# Nanobody variants against an Azospirillum peptidoglycan binding-like domain

The target is a peptidoglycan binding-like domain-containing protein from Azospirillum.

Target sequence: MNRRLLPALTGAMLCGSLLLATPAFAACETDNLPDEMRLAFISGAQEALNEHGFNAGPVDGKMGSRTRTAIRSYQRAAKLPVDGCATQGLLDHLNFSQPKIYGPGKRR

Starting nanobody, numbered sequentially along the chain: QVQLVESGGGVVQPGRSLRLSCAASGFTLGDYAAGWYRQAPGKQRELVASINSGGGSTNYADSVKGRFTISRDNSKNTMYLQMNSLKPEDTAVYYCATILLRRKRVKLYWGQGTQVTVSS

In silico complex, binder last:
Amino acid sequence: MNRRLLPALTGAMLCGSLLLATPAFAACETDNLPDEMRLAFISGAQEALNEHGFNAGPVDGKMGSRTRTAIRSYQRAAKLPVDGCATQGLLDHLNFSQPKIYGPGKRR
Amino acid sequence: QVQLVESGGGVVQPGRSLRLSCAASGFTLGDYAAGWYRQAPGKQRELVASINSGGGSTNYADSVKGRFTISRDNSKNTMYLQMNSLKPEDTAVYYCATILLRRKRVKLYWGQGTQVTVSS
Repeated sequence: MNRRLLPALTGAMLCGSLLLATPAFAACETDNLPDEMRLAFISGAQEALNEHGFNAGPVDGKMGSRTRTAIRSYQRAAKLPVDGCATQGLLDHLNFSQPKIYGPGKRR
Repeated sequence: QVQLVESGGGVVQPGRSLRLSCAASGFTLGDYAAGWYRQAPGKQRELVASINSGGGSTNYADSVKGRFTISRDNSKNTMYLQMNSLKPEDTAVYYCATILLRRKRVKLYWGQGTQVTVSS
């Protein structure tokens, strides 16, 4: 009766590494803003999205489904990570990217 | 050039007080909402106190309520954080922040931070 115990030599690979994965999708930048600052930031995002034809809805500073959908639509068109967040990076892209990216709501 | 510069940090014993200043240049600080944040080693940055653009409304994190006071002196274009009854858990780098609208663009600005260390 022969039993071969093979040591799990593969154990050496598990010492790799791994647990430094930060939650890259944890929170939007706006989550840590006081109310008036968040309202101003989201209003600014809504205005910029609407000017580019992405139909963010009313400029009211509220992160509703229309605003979130508009953000995602812009992110897809711009080939950015599609996280639905109004970030400084999103606004910088809207305001300064070349060529400008416009959505279906833009006439002209 | 828009700039925020914090000052007034230092090393103090528990129970003592410090007053932080956030001097603004390149814009009128009183026209905008602003806040103080802090970041302790190994922790995420957290909002400590905020003041609205008119100065009539302030808000505080529960951990500092009753001990810290945010204020603003528009004649000096400066925001303050009075920190009383300091505790070791208040040890952090403190940042001021504001959001500006310039040429139809909204932008979040941060100062470079000032260290507060509370230790016996």

All structures and outcomes here are computed rather than measured, so real binding may differ.

Mutant 1. The mutation p.Arg105Tyr replaces a CDR3 arginine that rests against target Asn95 and Phe96. The predicted interaction gains strength over the starting design, and the mutant becomes the parent sequence. Tyr105 keeps both contacts and adds a hydrogen bond to target Asp92. Its flat ring probably suits the neighboring phenylalanine better than a flexible, charged chain does.

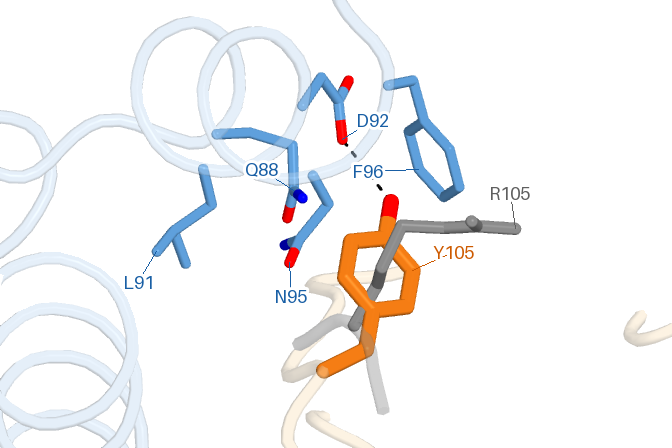
Close-up of p.Arg105Tyr, with the old side chain gray, the new one orange, and target Gln88, Leu91, Asp92, Asn95 and Phe96 blue. In every panel, a dashed line is a polar contact in that particular model; a bond that most other predictions lack is treated as absent in the text.

Mutant 2. In p.Leu101Tyr, the outgoing CDR3 leucine has no lasting target contact. The mutation greatly stabilizes the modelled complex and is carried forward. Tyr101 hydrogen-bonds to target Glu36 and lies against Ala40, while binder Arg103 and Lys104 now reach target Glu47. A few contacts disappear, including the bond to target Asp92, but the longer, hydroxyl-tipped side chain may anchor CDR3 along the target helix.

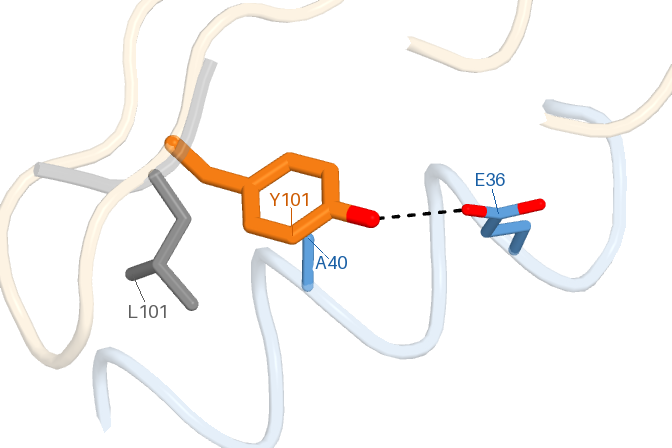
The p.Leu101Tyr site with target Glu36 and Ala40.

Mutant 3. In CDR1, p.Gly35Met replaces a glycine that only grazes target Met37. The binder is expected to be less able to bind, so the parent sequence stays. Met35 meets target Pro34 and Met37, but binder Ala33 loses target Glu36, suggesting that the added bulk disturbs a close fit.

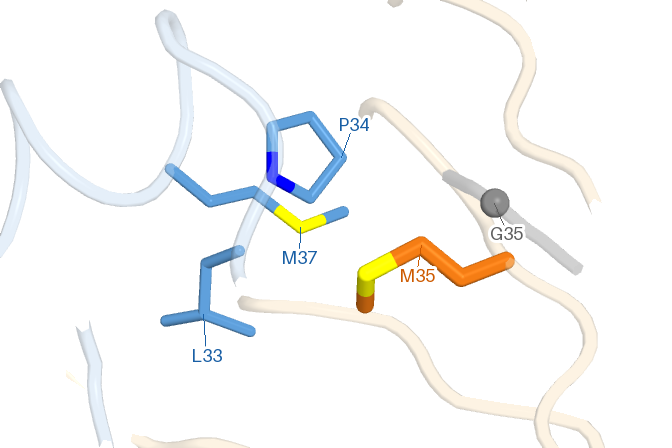
The p.Gly35Met site with target Leu33, Pro34 and Met37.

Mutant 4. The mutation p.Tyr105Asn exchanges the ring lying against target Asn95 and Phe96 for a small amide. It severely compromises predicted affinity and is dropped. Asn105 only brushes target Asn95, and is probably too short and polar to cover the phenylalanine.

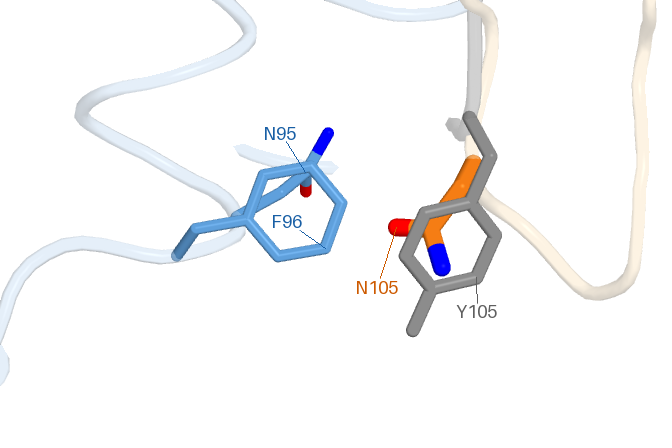
The p.Tyr105Asn site with target Asn95 and Phe96.

Mutant 5. Here p.Tyr105Trp comes with p.Val106Ser in CDR3. Tyr105 contacts target Asn95 and Phe96; Val106 sits among target Ala40, Phe41 and Leu91, with a backbone hydrogen bond to Gln88. Predicted affinity is sharply reduced, and the pair is set aside. Trp105 retains only the asparagine contact, and Ser106 scarcely reaches the valine's partners. A small polar residue plausibly suits that hydrophobic patch poorly, though this mutant cannot separate the two effects.

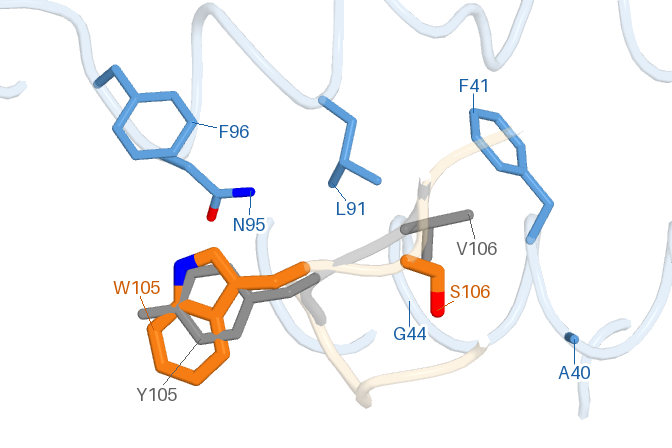
The p.Tyr105Trp and p.Val106Ser sites with target Ala40, Phe41, Leu91, Asn95 and Phe96.

Mutant 6. The mutation p.Val106Leu lengthens the side chain facing target Ala40, Phe41 and Leu91. The predicted interaction loses much of its strength against the parent sequence, which is retained. No reliable binding arrangement emerges, so the idea that leucine overfills this spot remains a guess.

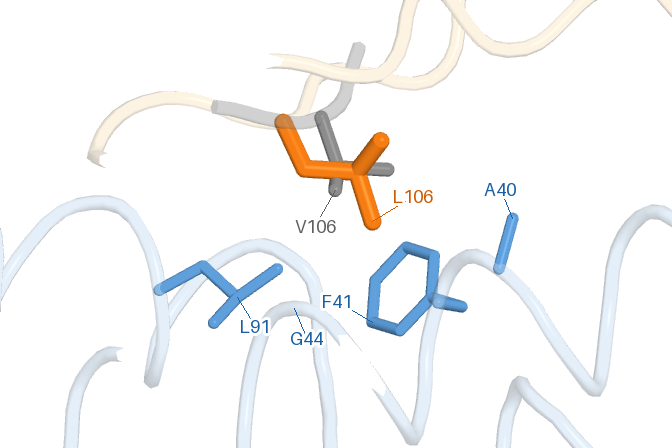
The p.Val106Leu site with target Ala40, Phe41, Gly44 and Leu91.

Mutant 7. In p.Lys107Leu, the outgoing CDR3 lysine makes only glancing contact with target Gln88. The mutation strongly destabilizes the modelled complex and is not kept. Leu107 is just as peripheral, yet the binder shifts on the target. The local contacts do not explain the loss.

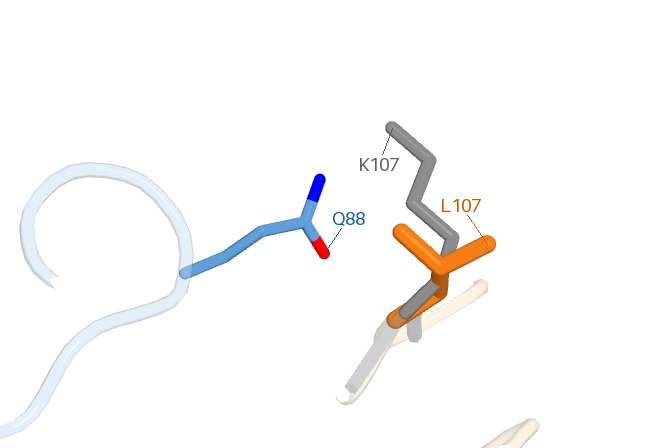
The p.Lys107Leu site with target Gln88.

Mutant 8. The mutation p.Tyr101Val replaces the tyrosine that bonds to target Glu36 and leans on Ala40. The binder is expected to be far less able to bind, and tyrosine stays. Val101 loses the hydrogen bond and hardly reaches the alanine, while binder Arg103 and Lys104 let go of target Glu47. This supports a role for tyrosine in positioning the loop.

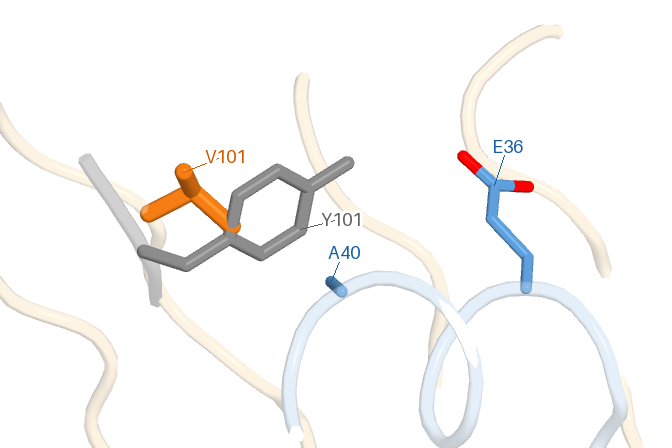
The p.Tyr101Val site with target Glu36 and Ala40.

Mutant 9. Here p.Ala34Ser comes with p.Tyr105Trp. Ala34, in CDR1, skims target Met37, and Tyr105 contacts target Asn95 and Phe96. The pair boosts predicted affinity, and both enter the parent sequence. Each new residue keeps its predecessor's contacts. The larger indole may cover the target surface better, but neither mutation is tested alone. Since tryptophan is tolerated here, p.Val106Ser looks the likelier cause of the loss in mutant 5.

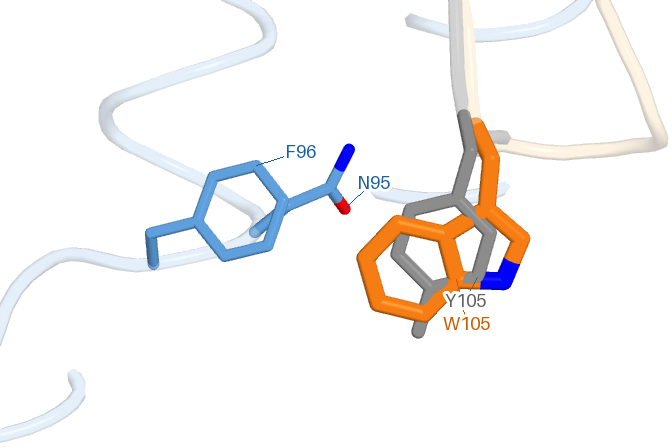
The p.Tyr105Trp site with target Asn95 and Phe96.

Mutant 10. In CDR3, p.Arg103Lys replaces an arginine that lies along target Glu47 and forms a salt bridge with it. Predicted affinity is essentially unchanged, and the parent sequence keeps arginine. Lys103 holds the contact without the salt bridge, so a long, positive side chain near the glutamate may be enough.

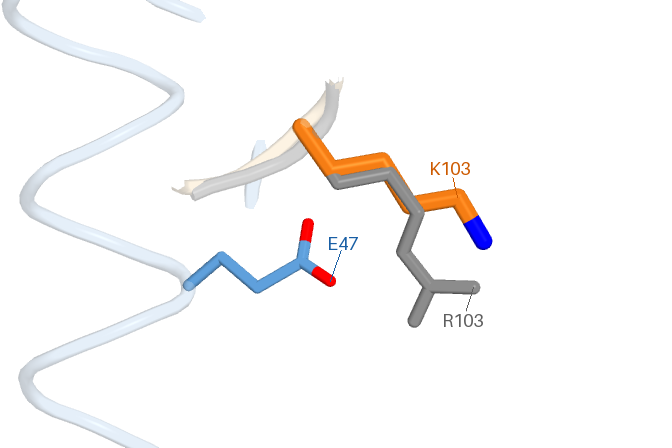
The p.Arg103Lys site with target Glu47.

Mutant 11. The mutation p.Arg103Tyr puts an aromatic ring in place of the same partner of target Glu47. The predicted interaction is far weaker than that of the parent sequence, which stands. Tyr103 makes only marginal contact with the glutamate, probably because it lacks the charge and flexibility shared by arginine and lysine.

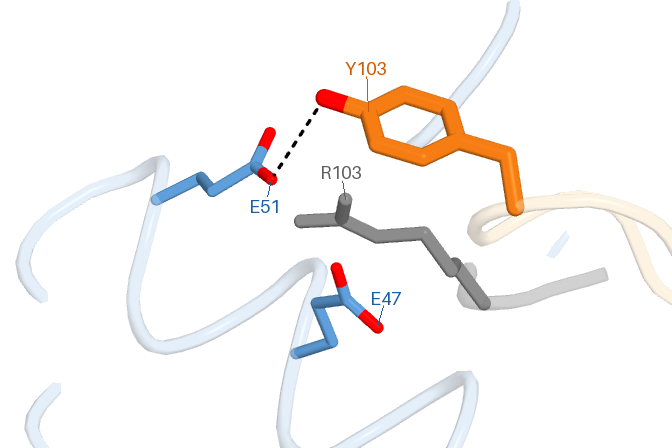
The p.Arg103Tyr site with target Glu47 and Glu51.

Mutant 12. Here p.Ala33Tyr in CDR1 comes with p.Ser53Asn in CDR2. Ala33 touches target Glu36 and Met37, and Ser53 hydrogen-bonds to that glutamate through both backbone and side chain. The pair greatly destabilizes the modelled complex and is discarded. Tyr33 keeps the alanine's contacts and adds a bond to the glutamate, but Asn53 disengages and binder Ser50 loses target Pro34. One new hydrogen bond may not repay the two lost, although either mutation could be responsible.

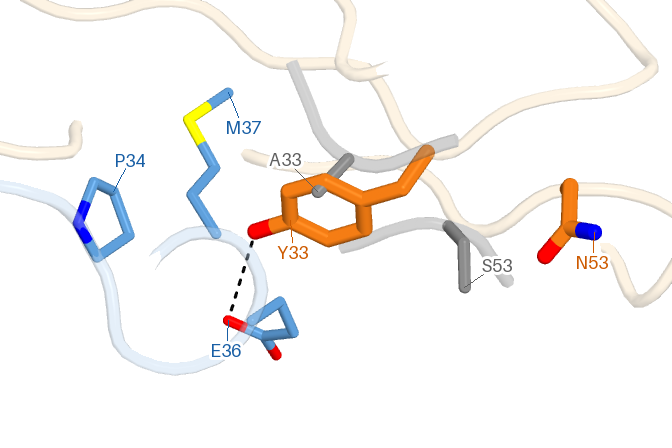
The p.Ala33Tyr and p.Ser53Asn sites with target Pro34, Glu36 and Met37.

Mutant 13. The mutation p.Gly35Glu changes the glycine lightly touching target Met37. The binder is expected to be much less able to bind, so glycine remains. Glu35 contacts target Pro34 and Met37, and other contacts appear, including a salt bridge from binder Lys107 to target Asp92, while binder Lys104 loses target Asn95. As with methionine, crowding is plausible, now compounded by a charge against nonpolar residues.

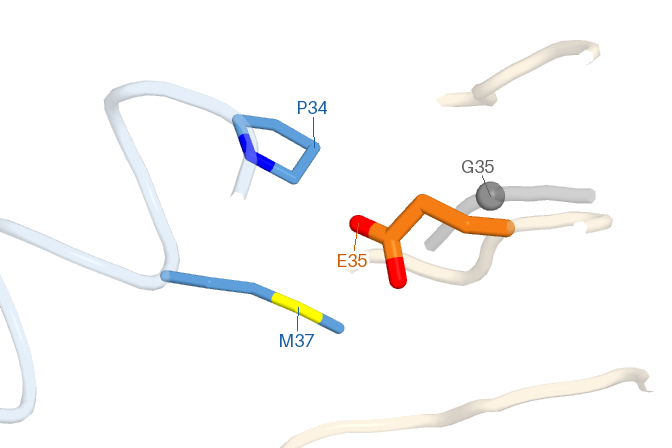
The p.Gly35Glu site with target Pro34 and Met37.

Mutant 14. In CDR3, p.Ile99Tyr replaces an isoleucine nestled against target Met37 and Phe41. It badly compromises predicted affinity and is dropped. The binder cannot be placed with confidence; tyrosine may simply be too large for this hydrophobic site.

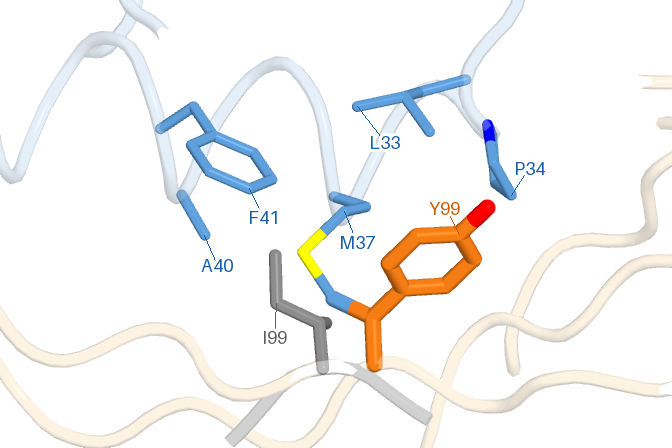
The p.Ile99Tyr site with target Leu33, Pro34, Met37, Ala40 and Phe41.

Mutant 15. The mutation p.Tyr101Ile changes the residue spanning target Glu36 and Ala40. Predicted affinity is greatly reduced, and the parent sequence stays. Ile101 still contacts the alanine but cannot replace the hydrogen bond, and binder Arg103 loses target Glu47. Leucine, valine and isoleucine all trail tyrosine, suggesting that hydrophobic contact alone is insufficient.

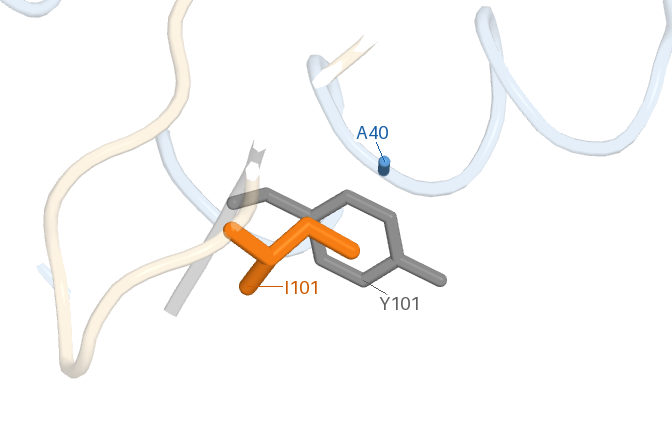
The p.Tyr101Ile site with target Ala40, the old binder overlaid on the new pose.

Mutant 16. Here p.Arg103Ile comes with p.Val106Ile. Arg103 pairs with target Glu47, while Val106 contacts target Ala40, Phe41 and Leu91 and bonds through its backbone to Gln88. The predicted interaction loses a great deal of strength, and neither mutation is kept. There is no trustworthy arrangement to inspect, so lost charge, added bulk or both could be responsible.

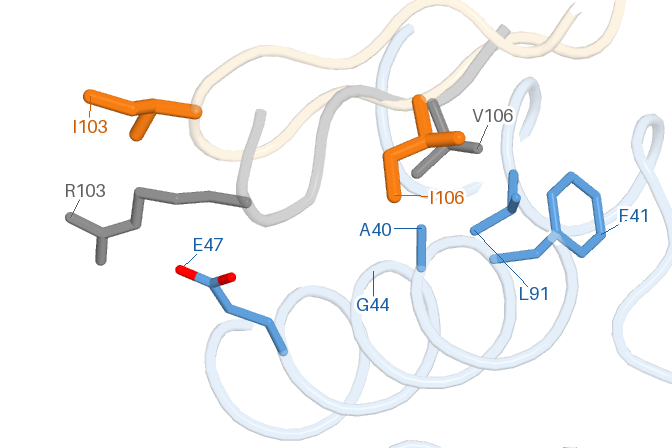
The p.Arg103Ile and p.Val106Ile sites with target Ala40, Phe41, Gly44, Glu47 and Leu91.

Mutant 17. The mutation p.Trp105Thr replaces the indole covering target Asn95 and Phe96. It strongly destabilizes the modelled complex, so tryptophan stays. Thr105 keeps only the asparagine contact, and binder Arg103 and Lys104 lose target Glu47 and Ala48, respectively. As in mutant 4, a short side chain seems unable to reach the phenylalanine.

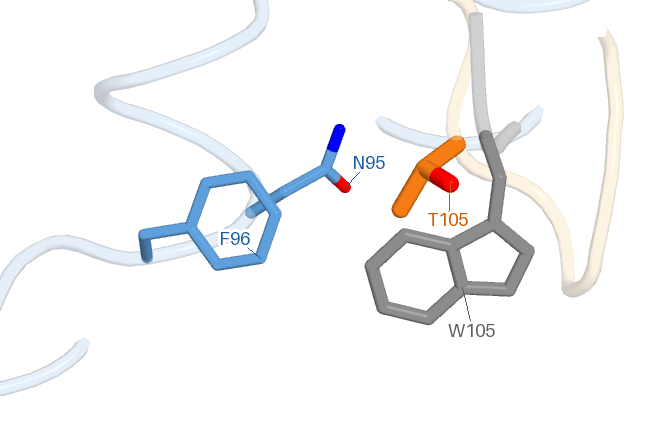
The p.Trp105Thr site with target Asn95 and Phe96.

Mutant 18. In CDR2, p.Ser50Arg replaces a serine resting against target Pro34. The binder is expected to be far less able to bind, and serine is retained. Arg50 still meets the proline, and binder Tyr37 and Leu108 gain contact with target Leu33. These contacts do not account for the loss, though confining a large charged group could be costly.

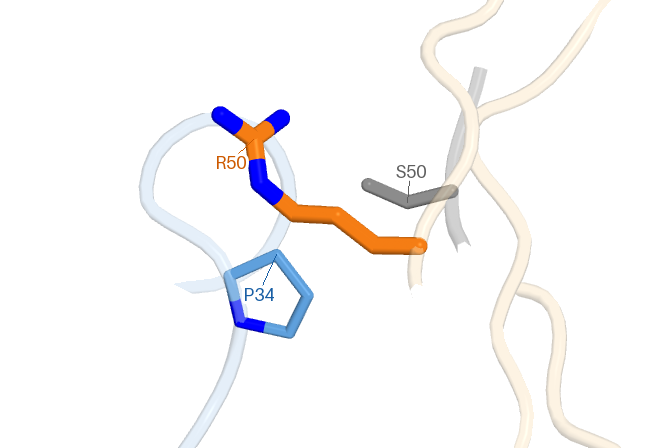
The p.Ser50Arg site with target Pro34.

The highest-ranked design is mutant 9, which differs from the start by p.Ala34Ser, p.Leu101Tyr and p.Arg105Trp. It is predicted to bind far better than the start, and its interface is modelled with confidence.

Final sequence: QVQLVESGGGVVQPGRSLRLSCAASGFTLGDYASGWYRQAPGKQRELVASINSGGGSTNYADSVKGRFTISRDNSKNTMYLQMNSLKPEDTAVYYCATILYRRKWVKLYWGQGTQVTVSS

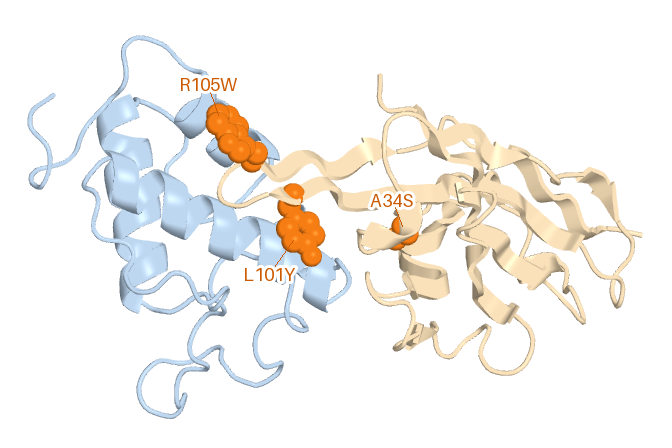
The whole final complex, with the target pale blue, the binder pale orange and side chains that differ from the start as orange spheres.

The predictions favor a binder whose CDR3 carries most of the interface across the target's helices. They favor tyrosine at binder position 101, reaching target Glu36 and Ala40, and a large aromatic at binder position 105, covering target Asn95 and Phe96. Binder position 103 does best with arginine or lysine facing target Glu47. Compact hydrophobic residues, binder Ile99 and Val106, suit the patch around target Phe41.

The best design also keeps a salt bridge from binder Lys104 to target Glu51, backbone hydrogen bonds from binder Val106 and Leu108 to target Gln88, and bonds from binder Ser53 to target Glu36, although their separate contributions are untested. Near target Pro34 and Met37, the predictions favor small residues such as binder Gly35 and Ser50.

Within the binder, they disfavor added bulk at 35, 50, 99 or 106, aliphatic residues at 101, tyrosine at 103, short polar residues at 105 and probably 106, and leucine in place of Lys107. Extra contacts alone do not signal better predicted binding, since several mutants gain them and still fare much worse.